The target was an anti-sigma factor antagonist from Streptomyces.

Target sequence: MTELPCPPFTVGVEAVQGAVRLRLAGDLDYDTSDLLVERAQECLADGPGPRDLFLDCSGLRLCDSTGVSSLLLIHRGTTSRGVALHLENPPDFLRRMLDITGTARLFVLDGADRRTGQEGTPPAPSG

Starting nanobody, numbered sequentially along the chain: QLQLVESGGGLVQPGGSLRLSCEASGFTVSRNIMYWYRQAPGKQRELVAFIVSERGADYADSVKGRFTISRDNAKNTVYLQMNSLRPEDTAIYYCVTLIVTGGYAELYWGKGTPVTVSS

Structure prediction before any mutation:
């Protein structure tokens, strides 16, 4: 019985028209959370920065409490810079974690890929 | 084996200050989100503040600028410094963490420490 290495957590970066999209894939946990935070901080640093930061969660297989911590930390970073933070395609387990902690209101929760192309005012985050 | 023990609550006059403490055992506060919730009489529990490792914290609008969450990793303890207290801050305050096992997430709650703000 051979255990293959689990696919690492990966973050694909795409910048378009005043927005940045981070495509998440794999396991967001204690060992991988720093990668996501670093990528998000890089996108928010320097120059004019984006107006919107999108985290595409469709490839997210696992998120533990450290993973939720990194999403909340990114939210703090975007809030301090006036950047709207969107969570796209959050899997059910992530939706549940955000709901039971009462933190879902901090994010614009987009349900499907079609939402990323729609113009409109995202819901106001709390806080 | 998880345990959260709050302390530091009490009776205080409006404008006063209290510092709540939450000592954790069975897990490390540095590797978990730590929250403070409160429940006022006749109201639902509400999130007051949370701390994300050493990287940051956030607060409900109603307490922003008056409350500060912090932690001491060496003591495995989280604090809530509450300044400029108001009667509407009267509540039982709970230390809480998020536990994820086998694909299920649930909040683990301390027993709470009561805070009463009255003239």
């Amino acid at each position: 019985m051979t255990e293959l290495p689990c696919p690492p957590f990966t973050v694909g970066v795409e910048a378009v028209q005043g927005a940045v999209r981070l495509r998440l894939a794999g396991d967001l946990d204690y060992d991988t959370s720093d990668l996501l935070v670093e990528r998000a901080q890089e996108c928010l640093a320097d120059g004019p920065g984006p107006r919107d930061l999108f985290l595409d969660c469709s490839g997210l297989r696992l998120c533990d409490s450290t993973g939720v911590s990194s999403l909340l930390l990114i939210h703090r970073g975007t809030t301090s810079r006036g950047v709207a933070l969107h969570l796209e395609n959050p899997p059910d387990f992530l939706r549940r974690m955000l709901d039971i902690t009462g933190t879902a209101r901090l994010f614009v929760l987009d349900g499907a890929d079609r939402r990323t192309g729609q113009e409109g005012t995202p819901p106001a985050p709390s806080g | 084996q998880l345990q959260l023990v709050e302390s530091g609550g009490g009776l205080v006059q409006p404008g006063g200050s209290l510092r709540l403490s939450c000592e954790a055992s069975g897990f490390t506060v540095s590797r978990n989100i730590m929250y403070w919730y409160r429940q006022a009489p006749g109201k639902q529990r509400e999130l007051v503040a949370f701390i994300v490792s050493e990287r940051g914290a956030d607060y409900a609008d109603s307490v922003k600028g008056r409350f500060t969450i912090s932690r001491d990793n060496a003591k495995n303890t989280v604090y809530l410094q509450m300044n400029s207290l108001r009667p509407e801050d009267t509540a039982i305050y709970y230390c809480v963490t998020l536990i994820v096992t086998g694909g299920y997430a649930e909040l683990y709650w301390g027993k709470g420490t009561p805070v009463t703000v009255s003239s």

All structures and binding effects described here were predicted by computation, and none was measured.

The first mutant, L107S in the binder's CDR3, reduced predicted binding. L107 had rested against target I100, and with serine the complex could not be modelled reliably. The small polar side chain probably gave up a useful hydrophobic contact. The starting nanobody remained the working design.

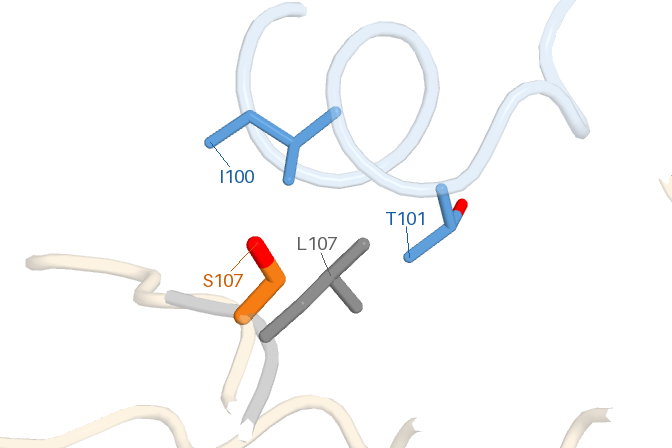
L107S beside target I100 and T101, with the old side chain in gray, the new one in orange and target residues in blue. These views use one predicted model apiece and draw its polar contacts as dashes; some don't hold up in repeat predictions, and the text doesn't count them.

With V29F+I33A in CDR1, predicted affinity rose, and this mutant became the working design. Position 29 had no lasting target contact before or after. I33 had touched target S65, V68 and S69, whereas A33 touched only S65 and hydrogen-bonded to it through the backbone. The binder also shifted: its Y35 gained a hydrogen bond to target S69 and its F50 reached S69 and L73, while Y35 left target T101 and V52 left target L72. The smaller alanine may have allowed this reseating, but neither replacement was tried alone.

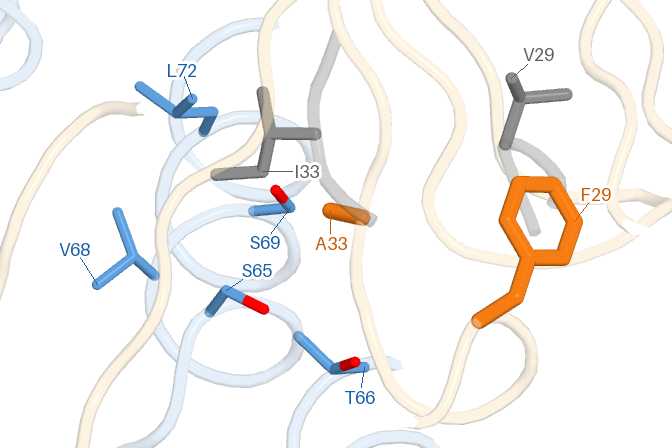
V29F+I33A with target S65, T66, V68, S69 and L72.

F50L+V100H, in CDR2 and CDR3, was predicted to be very harmful. Binder F50 had covered target S69, L72 and L73, and V100 had lain against target D64 and M97. The mutant gave no dependable binding arrangement. Losing the broad aromatic face, putting a polar ring beside methionine, or both could have been responsible.

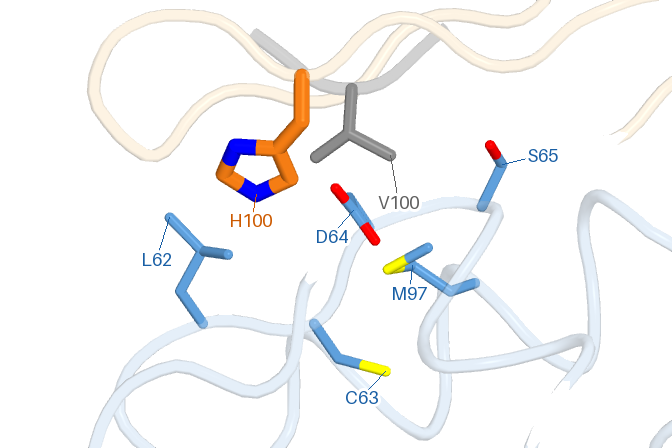
V100H with target D64, S65 and M97.

D58Q in CDR2 left predicted binding essentially unchanged and was not kept. The aspartate had formed a salt bridge with target R76. Glutamine lost the charge pairing but stayed against R76 and also touched target L73, which may have compensated.

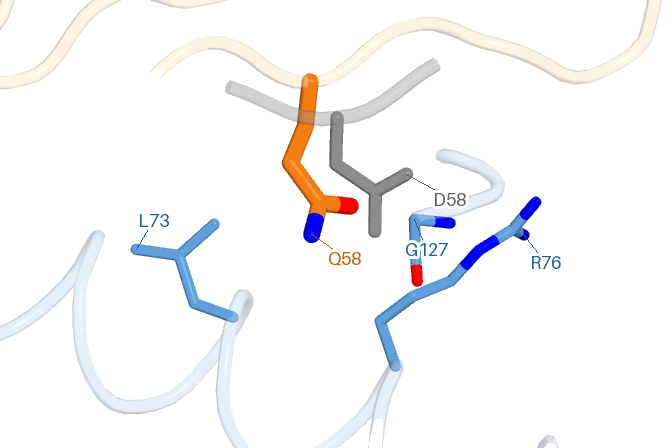
D58Q near target L73 and R76.

Predicted affinity fell with R31Y+D58Y. In CDR1, R31 had leaned on target Y30 and made a backbone hydrogen bond to target T66, while D58 had paired with target R76. With both charged residues exchanged for bulky rings, the binder could not be placed with confidence, and the loss could not be assigned to either replacement.

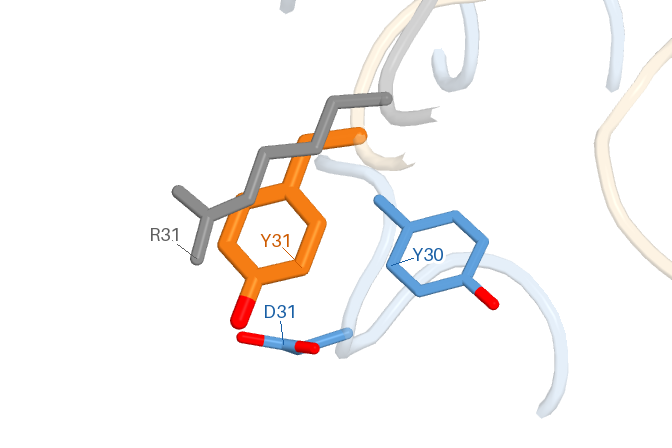
R31Y beside target Y30 and D31.

R31F was predicted to be harmless, but offered no clear gain and was set aside. Phenylalanine preserved the contact with target Y30 and the backbone hydrogen bond to T66, although binder A33 lost its bond to target S65. A ring could apparently stand in for arginine against Y30 in this design.

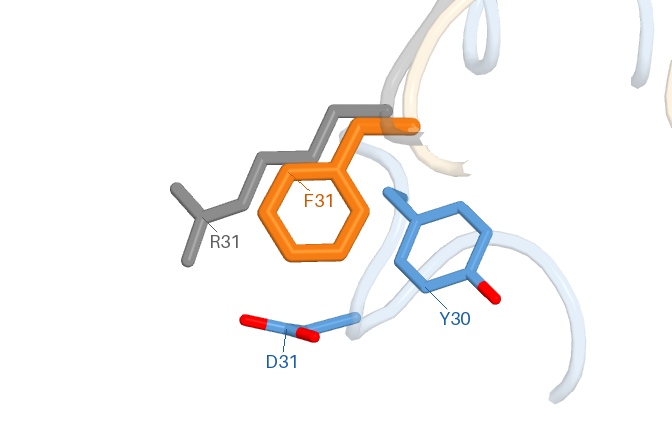
R31F beside target Y30 and D31.

G56L in CDR2 improved predicted binding and joined the working design. Glycine had only grazed target L73, whereas leucine packed against this helix residue. Pairing two nonpolar side chains probably outweighed the accompanying loss of contact between binder V100 and target M97.

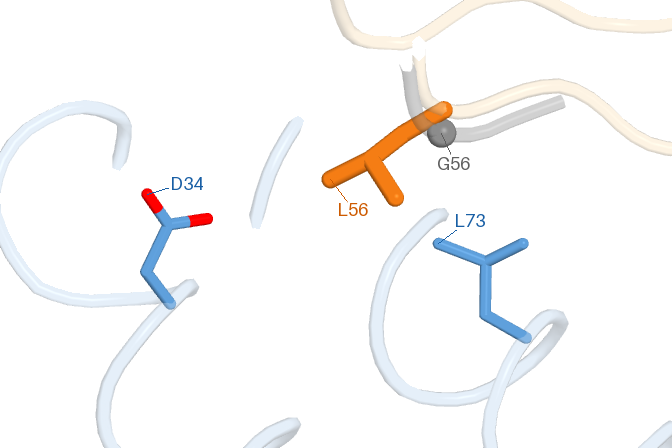
G56L with target D34 and L73.

When R31Y was made alone in this new background, predicted affinity fell sharply. R31 by now formed a salt bridge with target D31, which tyrosine could not supply, although it still touched target Y30 and made a backbone hydrogen bond to T66. Elsewhere, binder Y35 lost a hydrogen bond to the backbone of target S65, and binder L98 and V100 parted from target I100 and D64, respectively. New contacts from L56 to target V37 and from L98 to target T101 apparently did not make up for these losses.

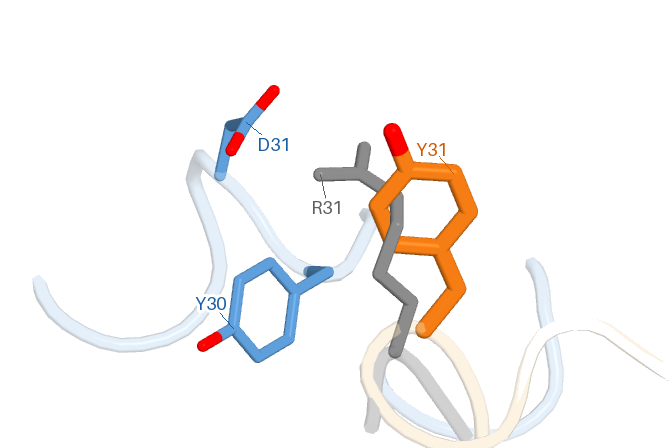
R31Y with target Y30 and D31.

L107S, tried again on the updated working design, greatly reduced predicted binding. Leucine had lain across target I100 and T101, while serine hardly reached I100. Binder V100 regained target M97, but that seemed a poor exchange for leucine's nonpolar cover over the helix.

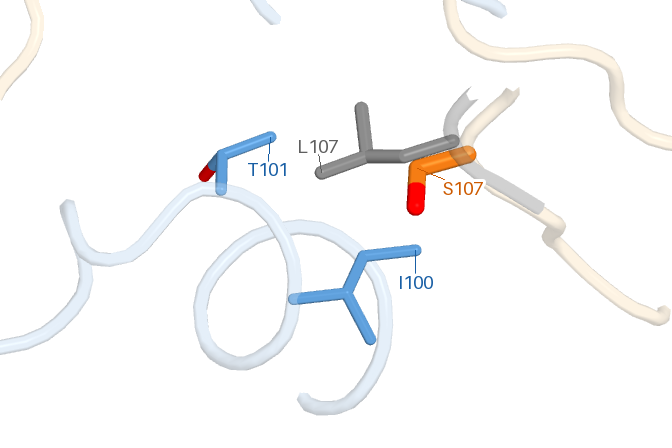
L107S near target I100 and T101.

Also in CDR3, L98H was predicted to be very harmful. L98 had sat among target S65, M97 and I100, and no reliable complex emerged with histidine. A polar ring was probably ill suited to this largely hydrophobic spot.

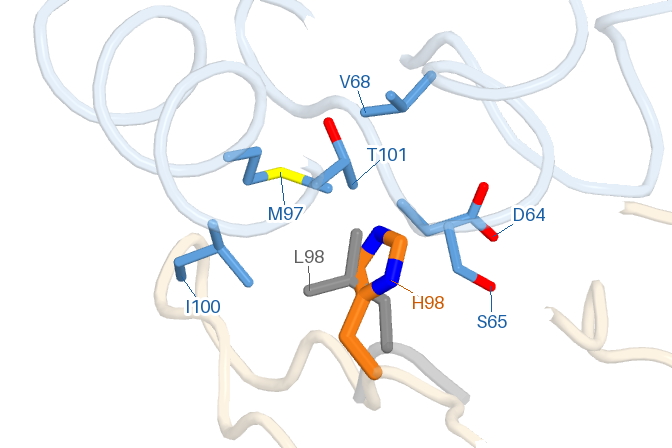
L98H among target S65, V68, M97, I100 and T101.

Predicted affinity fell steeply with L98T, and the binder's placement was again uncertain. Threonine, shorter than leucine and bearing a hydroxyl, presumably could not fill the space between target S65, M97 and I100 in the same way.

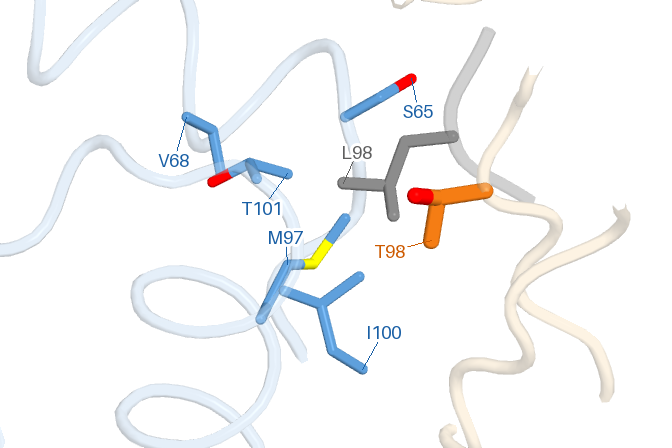
L98T among target S65, V68, M97, I100 and T101.

The CDR3 pair L98Y+G102S strongly reduced predicted binding and yielded no trustworthy model of the complex. G102 had made no persistent target contact, so tyrosine crowding leucine's place by target M97 and I100 was the likelier cause. That reading fitted the other replacements of L98, though G102S was never isolated.

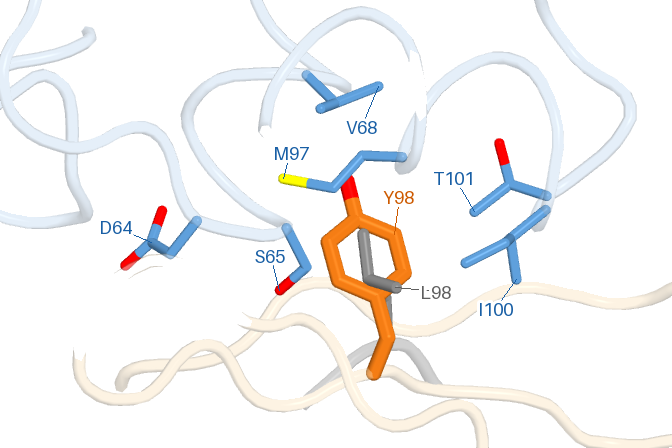
L98Y with target D64, S65, M97 and I100.

G102R was predicted to be harmful. Neither residue held a steady contact with the target, while binder V100 regained target M97 and A105 added a backbone hydrogen bond to target R96. These contacts did not explain the result; the loop may have benefited from glycine's flexibility.

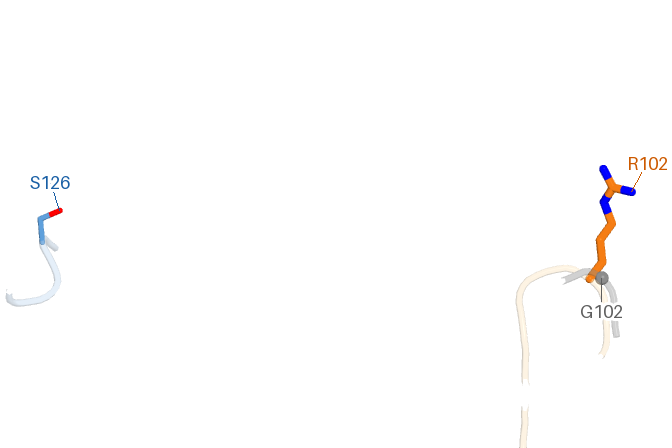
G102R with target S126.

With L107Q, predicted binding was reduced. Glutamine held on to target I100 but not T101, and binder L98 lost its own contact with I100, although V100 again reached target M97. Like serine, this polar side chain seemed a poor substitute for leucine, though its greater length may have limited the damage.

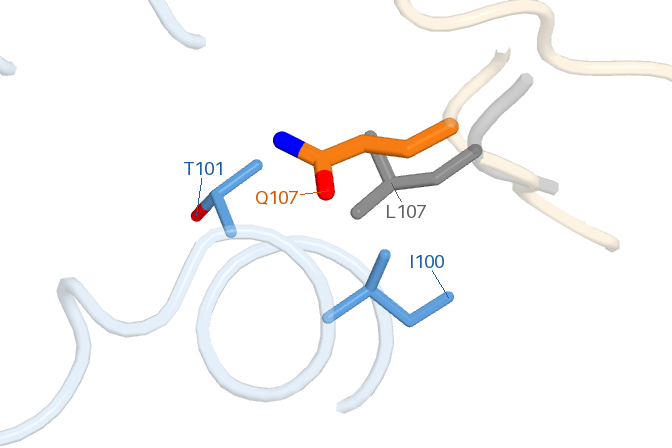
L107Q beside target I100 and T101.

A57L in CDR2 made predicted affinity rise sharply and was carried forward. Leucine, like alanine, only brushed target L73, so its own contacts did not account for the gain. Its neighbours changed instead: binder L56 added contacts with target S69 and S70, and V52 exchanged target S69 for Y30. The replacement may have worked by settling CDR2 differently against the target.

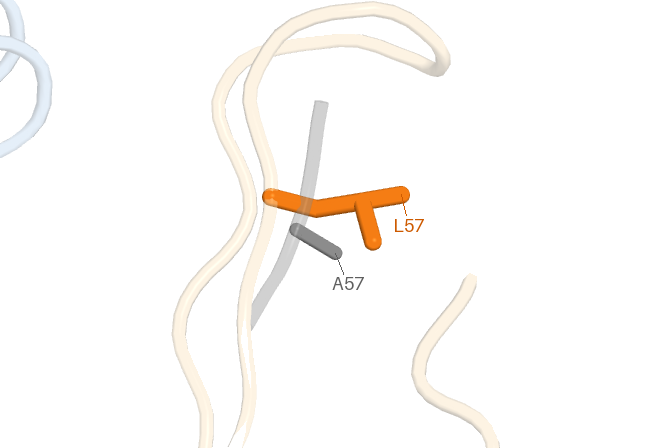
A57L, with no target residue close enough to be drawn.

Predicted affinity fell with A105K in CDR3, and the working design stood. Alanine had touched target M97, and lysine reached both M97 and F93. The added contact may have come at the cost of bringing a charge next to two hydrophobic side chains.

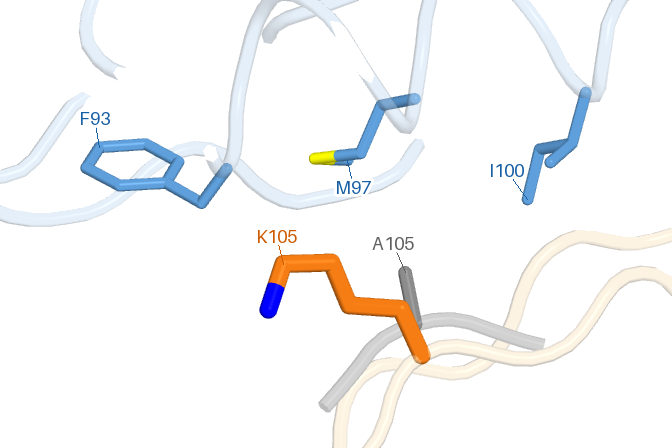
A105K near target F93, M97 and I100.

The best design overall carried V29F+I33A+G56L+A57L. Its predicted binding was greatly improved over the starting nanobody, and its interface was modelled with confidence.

Final sequence: QLQLVESGGGLVQPGGSLRLSCEASGFTFSRNAMYWYRQAPGKQRELVAFIVSERLLDYADSVKGRFTISRDNAKNTVYLQMNSLRPEDTAIYYCVTLIVTGGYAELYWGKGTPVTVSS

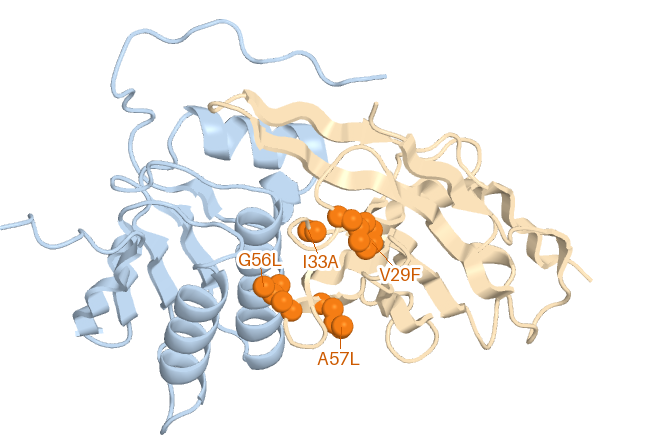
The final complex, with the target in pale blue, the binder in pale orange and the side chains that differ from the start as orange spheres.

Taken together, the predictions favored nonpolar cover over two helical patches on the target. At target M97, I100 and T101, they favored leucine at binder positions 98 and 107, accompanied by V100 and a small A105. At target S69 to L73, the preferred binder presented the aromatic F50 and a leucine at 56, with L57 apparently helping indirectly. In CDR1, a small A33 and F29 were favored as a pair.

Polar contacts completed the modelled interface. Binder N32, Y35 and the backbone of A33 hydrogen-bonded to target S65, Y35 also to S69, and framework Y37 to the backbone of target T101. Binder R31 paired with target D31, and arginine was the safest choice once that salt bridge had formed. Binder D58 and D61 paired with target R76, although glutamine had been tolerated at 58. The predictions argued against polar side chains at binder positions 98 and 107, positive charges at 102 and 105, tyrosine at 31, and the combination F50L+V100H.